# Side-chain swaps in a minibinder against TusB

The target was the sulfurtransferase complex subunit TusB from Colwelliaceae.

Target sequence: MTTLHLIKQSQFNTNVFSLCGALLSKDDAIVLLDDGVYNTKHPEFAALVSALGENVKDNVFVIEHHFVARGLTNLQAQISSIPMTKLVDLSLAHDKTVTW

Starting minibinder: SSLREEAEREAERLIDAALDAVDEILRESGVDTEALRKILEKQLRNGAQAGGFEPRTLRGVLRAGRDFFGVFFDGPEAREMLRRFEEALRRAQ

The predicted pose of the binder on its target:
Amino acid sequence: MTTLHLIKQSQFNTNVFSLCGALLSKDDAIVLLDDGVYNTKHPEFAALVSALGENVKDNVFVIEHHFVARGLTNLQAQISSIPMTKLVDLSLAHDKTVTW
Amino acid sequence: SSLREEAEREAERLIDAALDAVDEILRESGVDTEALRKILEKQLRNGAQAGGFEPRTLRGVLRAGRDFFGVFFDGPEAREMLRRFEEALRRAQ
Repeated sequence: MTTLHLIKQSQFNTNVFSLCGALLSKDDAIVLLDDGVYNTKHPEFAALVSALGENVKDNVFVIEHHFVARGLTNLQAQISSIPMTKLVDLSLAHDKTVTW
Repeated sequence: SSLREEAEREAERLIDAALDAVDEILRESGVDTEALRKILEKQLRNGAQAGGFEPRTLRGVLRAGRDFFGVFFDGPEAREMLRRFEEALRRAQ
């Protein structure tokens, strides 16, 4: 069973990214959206992504228009920026979703 | 076992009502409903929140709907869709 994890909150206010990372299964994916896009600017972000499982660290995504709307720039090269249509595809490709 | 079976039937009726409401809301908005309906259905049947199982109750279904419309739609449109979703579920009770 695969899970798409939708993270709507940042490590600046919560510990949801690290909790999500601790609960991942093989072939899970993470999408940062809404205020969750601020995780990309958190001082611990690189370490948090690095600590993810081998299959998951390459499956961390950001919703592009949420990132841009918040005035953020310089997304890390290993993090994929995606449109909403890709979020729909990802949601269909996983057995379930969890919102953080 | 009899109590569990009743709860499961009630959860199924609630999920059906939620999916019917979503179909109507999305159709009236001119949005391609098939993919988005499937996403909500997966959330309602298989979804979990951080820290455990999401109960298949009215509160749980409304929460899933709030997340669904908040993720896939913006601003006033999302709020109006959510309002209509909540009203439809309340009437189904």

Every structure and outcome described here was computed, and none was measured.

## Helix 2 and its neighbours at the interface

The first mutant, A35L+D74N, underperformed the starting design, the initial reference, in silico. Binder A35, in helix 2, had only grazed target V88 and L92, while the loop residue D74 had brushed target H65. The mutant, with a bulkier side chain and one charge removed, could not be placed reliably on TusB. Such light contacts do little to explain that.

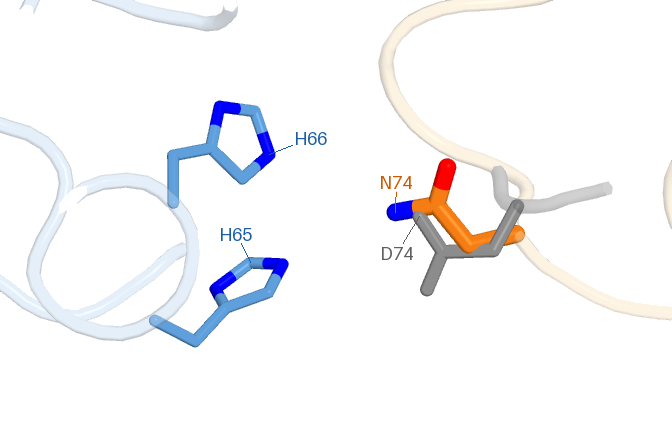
D74N near target H65 and H66, with the mutant overlaid on the reference pose, the old side chain gray, the new one orange and target residues blue. Dashes in these pictures mark polar contacts in a single prediction; the text goes by what most predictions agree on, which may be fewer bonds.

With L36Q+K42S, predicted affinity fell. In binder helix 2, L36 had lain at the edge of target V88, and K42 had hydrogen-bonded to the backbone of target L92 and H94. No dependable binding mode emerged, but serine is probably too short to reach the backbone as lysine did.

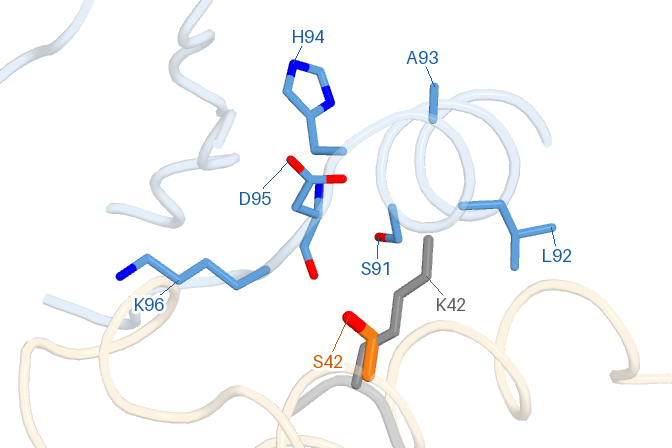
K42S, overlaid on the reference pose, beside target S91 to K96.

K42L+Q43N was predicted to impair binding. Leucine cannot make the side-chain hydrogen bonds of binder K42, and asparagine is shorter than Q43, its helix 2 neighbour, which had bonded to target T97. Either change could have loosened this polar patch, although the mutant's placement was too uncertain to tell.

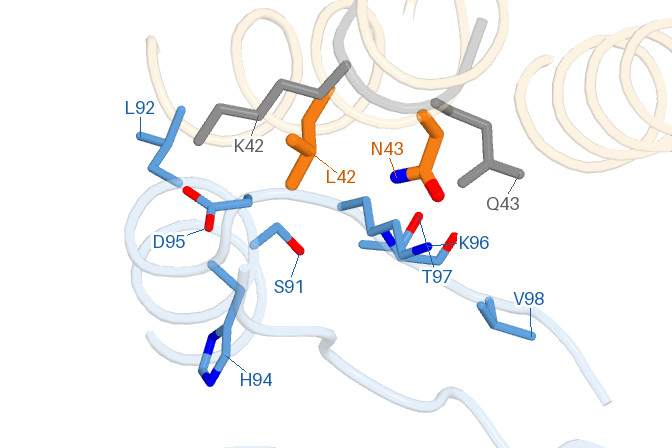
K42L+Q43N, overlaid on the reference pose, near target L92, H94 and T97.

The helix 2 mutant K42F+N46D+A48G underperformed in silico. Binder N46 had hydrogen-bonded to the backbone of target D95, and A48 had skimmed target T97 and V98. Phenylalanine and aspartate removed side-chain donors facing the target backbone, and the new acid may also have been repelled by D95. The model gave no trustworthy complex in which to check this.

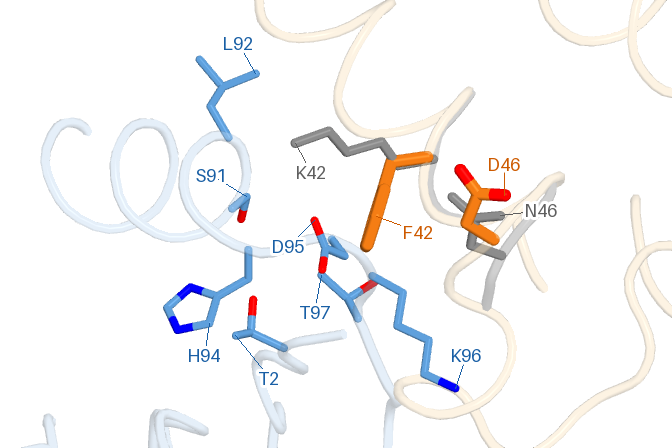
K42F+N46D, overlaid on the reference pose, near target L92, H94 and D95.

Predicted affinity fell for L36I+A50R+D67S. In the reference, binder A50 in helix 2 rested against target W100, while L36 and the helix 3 residue D67 lightly touched target V88 and T99, respectively. A long, charged arginine may not fit where alanine met the tryptophan, but the mutant's position was unresolved and no swap was isolated.

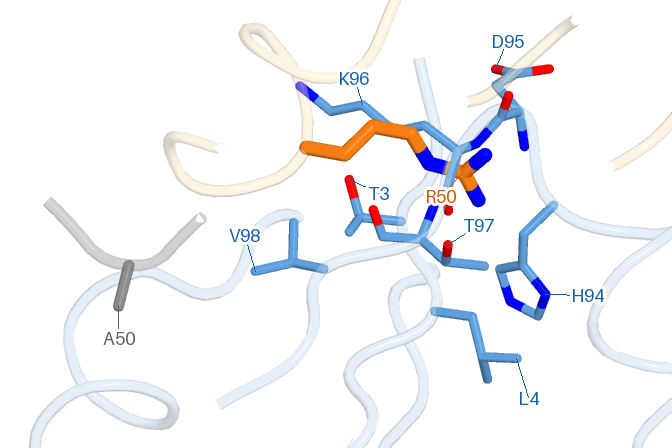
A50R, overlaid on the reference pose, with target T3, L4 and H94 to V98.

K42G+Q49G underperformed the reference in silico. It removed the binder lysine that bonded to the target backbone, along with a glutamine in marginal contact with target V98 and T99. Glycines also tend to destabilize helices, so a weakened helix 2 could have contributed to the lack of a credible complex.

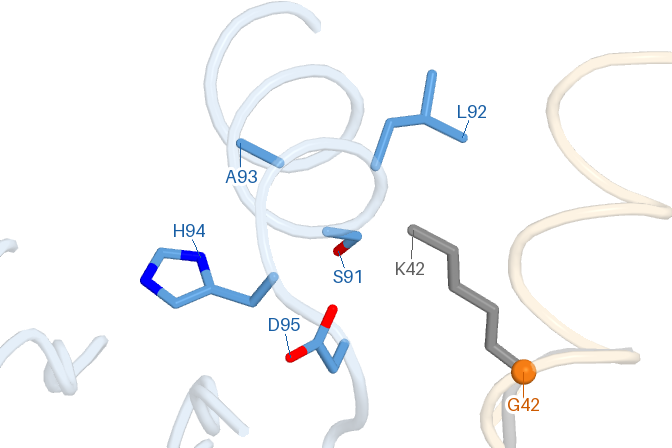
K42G, overlaid on the reference pose, beside target S91 to D95.

## The target's T97–T99 strand and V88–L92 helix

A48G+D67Q left predicted affinity about unchanged. Where binder A48 had made only glancing contact, G48 formed backbone-to-backbone hydrogen bonds with target T97 and T99, perhaps because glycine allowed a closer approach. Binder Q67 also settled against T99. These gains may have been offset by glycine's cost to the helix, and the swaps were not kept.

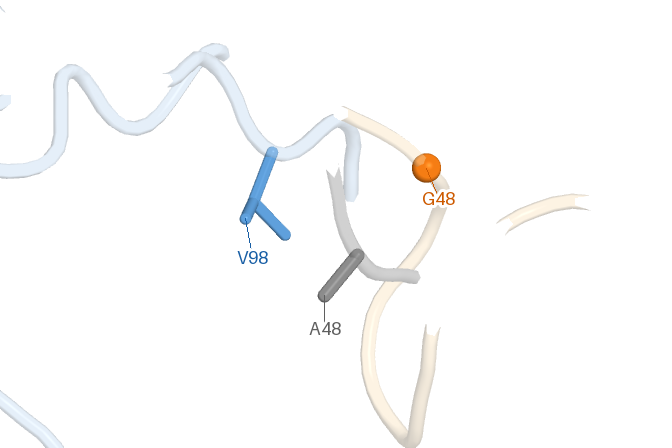
A48G beside target V98.

A35V+Q49N was predicted to impair binding. Both binder positions had been peripheral, A35 near target V88 and L92 and Q49 near target V98 and T99, and the mutant found no convincing placement. The contacts offer little explanation, though valine and asparagine both suit helices less well than the residues they replaced.

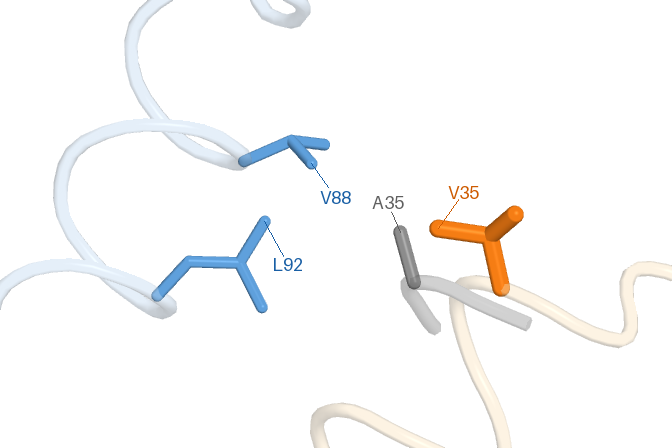
A35V beside target V88 and L92.

With D67N+F72Y, predicted affinity rose sharply. In binder helix 3, F72 had nestled against target M84, L87 and V88. Y72 retained L87 and V88 and added a hydrogen bond to target S91, suggesting that a ring with a polar tip suits this hydrophobic patch bordered by a serine. Binder N67 pressed against target T99 and hydrogen-bonded to it.

Elsewhere, binder K42 gained a bond to the backbone of S91, while N46 lost its bond to target D95. Either swap could have driven the improvement, and both passed into the new reference.

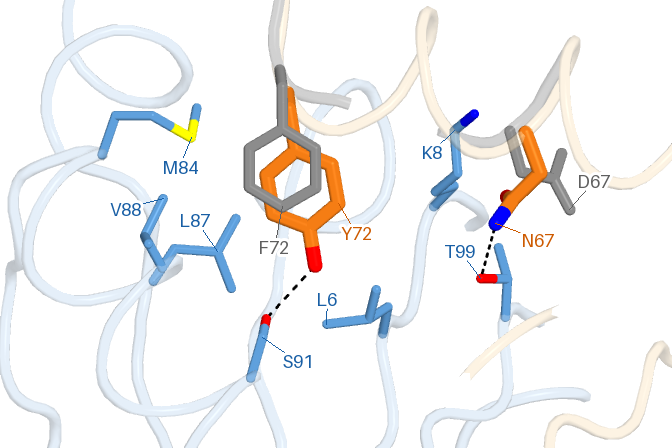
D67N+F72Y with target M84, L87, V88, S91 and T99.

A35K+K42R outperformed that reference in silico. Unlike the small alanine, binder K35 lay along target V88 and L92 and formed a salt bridge with target D89. Lysine seems well matched here, offering a hydrocarbon stem to the nonpolar residues and a charged tip to the acid. Binder R42 preserved the bonds to the backbone of target L92 and H94, though not the S91 bond or the packing against D95. Both swaps were carried forward.

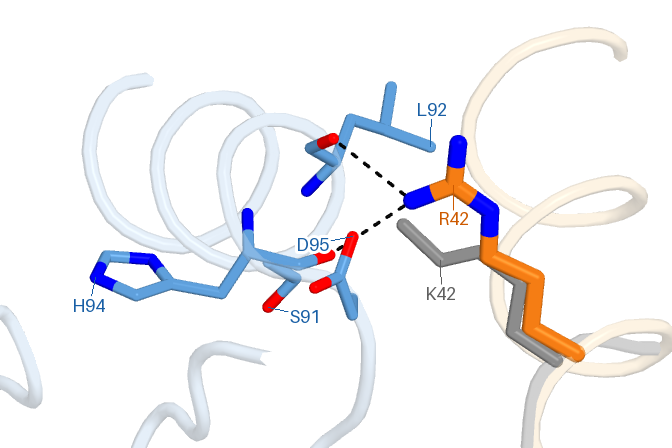
K42R with target S91, L92, H94 and D95.

Predicted affinity fell with A48G+Y72F. Binder F72 regained target M84 but lost the hydrogen bond to S91, and G48 only skimmed the target strand. Binder A50 gained a backbone bond with target T99, Q43 lost its bond to T97, and D74 no longer sat near the like charge of target D34. Since A48G had been tolerated alongside D67Q, the missing tyrosine hydroxyl is a plausible but unproven cause.

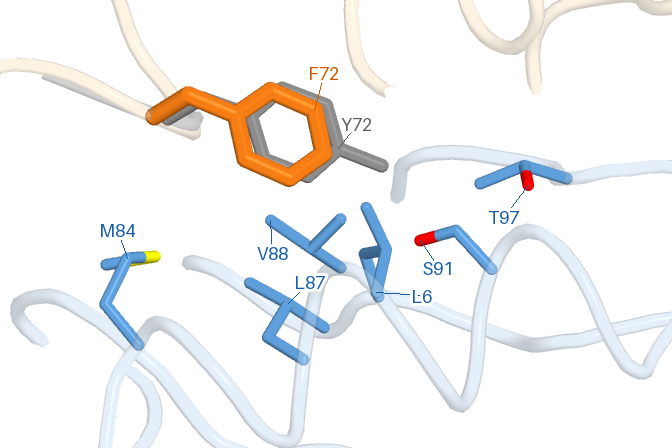
Y72F among target M84, L87, V88 and S91.

K35H+L36F+R42L underperformed by a wide margin in silico. Binder H35 kept target L92 but lost V88 and the D89 salt bridge, while L42 made none of arginine's bonds to the backbone. Binder F36 now leaned on V88 and Y72 no longer did, hinting at crowding, and the bond from binder Q43 to target T97 disappeared. The added hydrophobic bulk apparently could not replace the polar anchors.

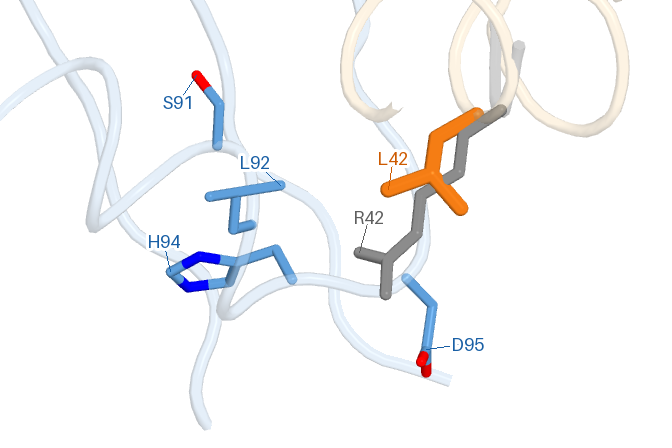
R42L with target S91, L92, H94 and D95.

K35M+A48E was predicted to impair binding severely. Binder M35 still covered target V88 and L92 but had no charge to pair with D89, and E48 found no stable partner. The binder shifted, so that its K38 no longer rested on target L92 and R42 lost its bond to that residue's backbone. Both the missing salt bridge and a larger, acidic residue beside the target strand could have contributed.

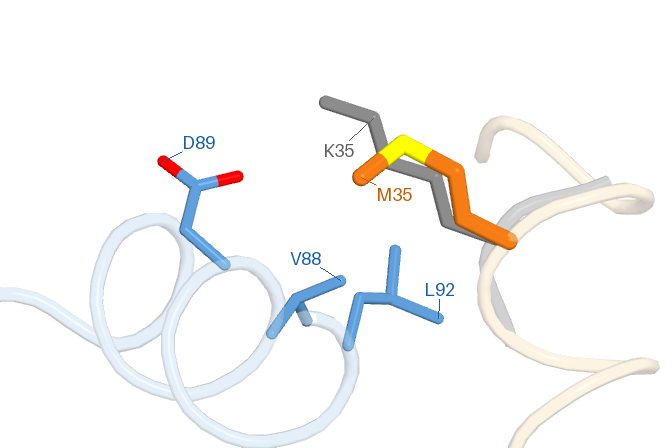
K35M beside target V88, D89 and L92.

## Helix 3 and the polar stretch of helix 2

For L36K+N46E+Y72F, predicted affinity fell. The binder adopted a different pose, in which none of the new side chains held a lasting contact. Binder L36 had been marginal at target V88, as had N46 at D95 and K96, whereas Y72 had supplied packing and the bond to target S91. New charges near nonpolar V88 and acidic D95, together with the lost hydroxyl, may have disfavored the earlier arrangement.

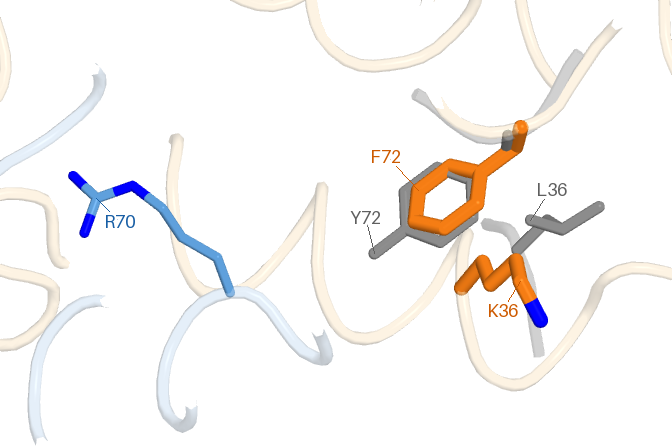
L36K+Y72F with target R70, the reference binder overlaid on the mutant's pose.

The helix 3 mutant V71I+Y72R underperformed heavily in silico. Binder V71 had fitted against the target strand residues L6 and L33, and Y72 against target L87 and V88. No reliable complex was obtained. Arginine would bring a charge into this largely nonpolar patch, and isoleucine might crowd it.

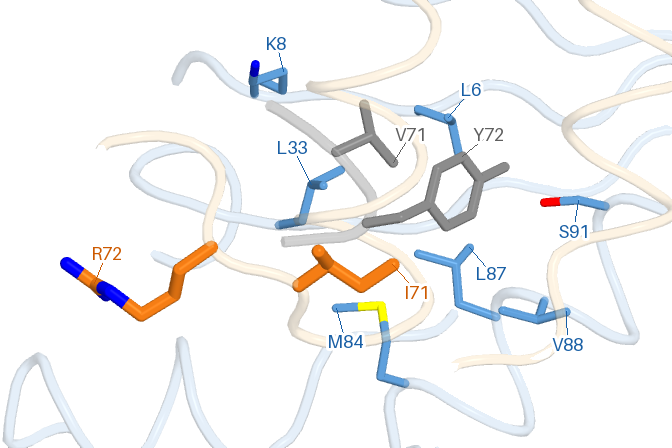
V71I+Y72R, overlaid on the reference pose, among target L6, L33, L87, V88 and S91.

Q43K+N46Q+N67D was predicted to improve binding. Binder Q46 hydrogen-bonded to the backbone of target D95 and lay against K96, residues that N46 had only brushed, so its extra length probably helped. Binder K43 gave up the bond to target T97, while the restored D67 kept a hydrogen bond to target T99 with less packing. The individual contributions were not separated, and all three swaps entered the reference.

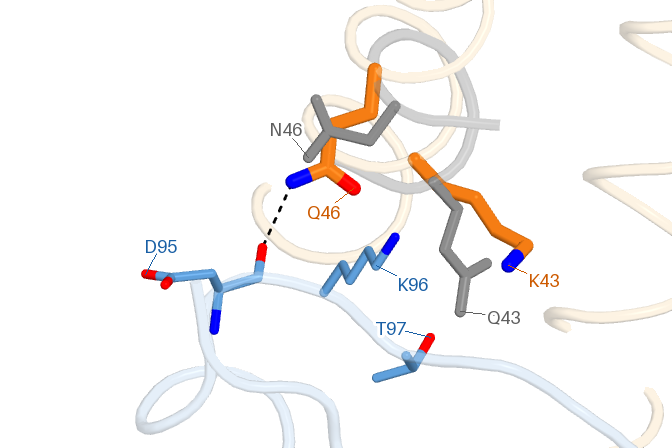
Q43K+N46Q with target D95, K96 and T97.

With K35R+V71I, predicted affinity fell steeply. Binder R35 retained lysine's packing against target V88 and L92 and its salt bridge with D89, and I71 met target L6 as valine had. The contacts therefore do not explain the loss. Even conservative swaps could be costly in the model, and these were not kept.

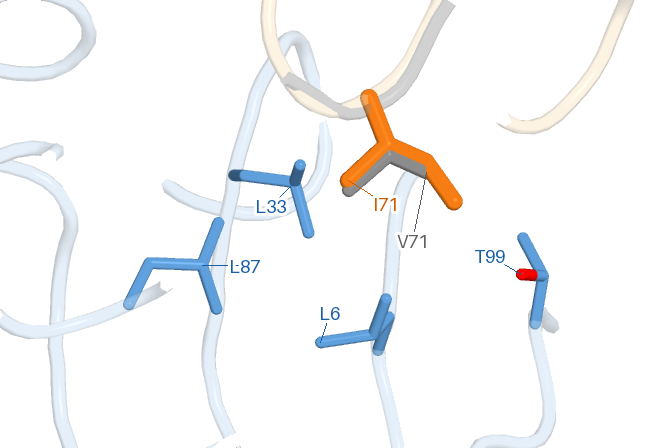
V71I among target L6, L33, L87 and T99.

## The whole interface

The best design carried A35K+K42R+Q43K+N46Q+F72Y. It far outperformed the starting design in silico, and its interface was modelled with confidence.

Final minibinder: SSLREEAEREAERLIDAALDAVDEILRESGVDTEKLRKILERKLRQGAQAGGFEPRTLRGVLRAGRDFFGVYFDGPEAREMLRRFEEALRRAQ

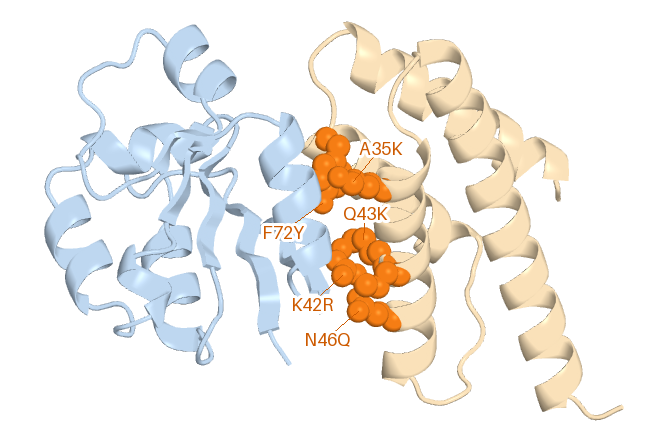
The final complex, with the target pale blue, the binder pale orange and the side chains that differ from the start as orange spheres.

The predictions favor a binder that covers the hydrophobic face of the target helix at L87, V88 and L92 while pairing with the polar groups around it. Tyrosine at binder position 72 combines packing with a hydrogen bond to target S91, and lysine at 35 combines packing with a salt bridge to target D89. Binder L36, K38 and I39 extend this cover, and the compact V71 meets target L6.

Along target S91 to D95, the predictions favor long hydrogen-bond donors that reach the backbone: arginine or lysine at binder position 42 and glutamine at 46. A polar residue at 67, aspartate or asparagine, can bond to target T99, whereas the bond from position 43 to target T97 appeared dispensable. Binder D74 hydrogen-bonded to target H65 and H66 in the final model, despite lying near the like charge of target D34.

The changes to avoid, each judged only in combination with other swaps, are short or nonpolar residues at binder position 42, replacement of K35 or Y72, isoleucine at 71, acids at 46 or 48, and arginine at 50.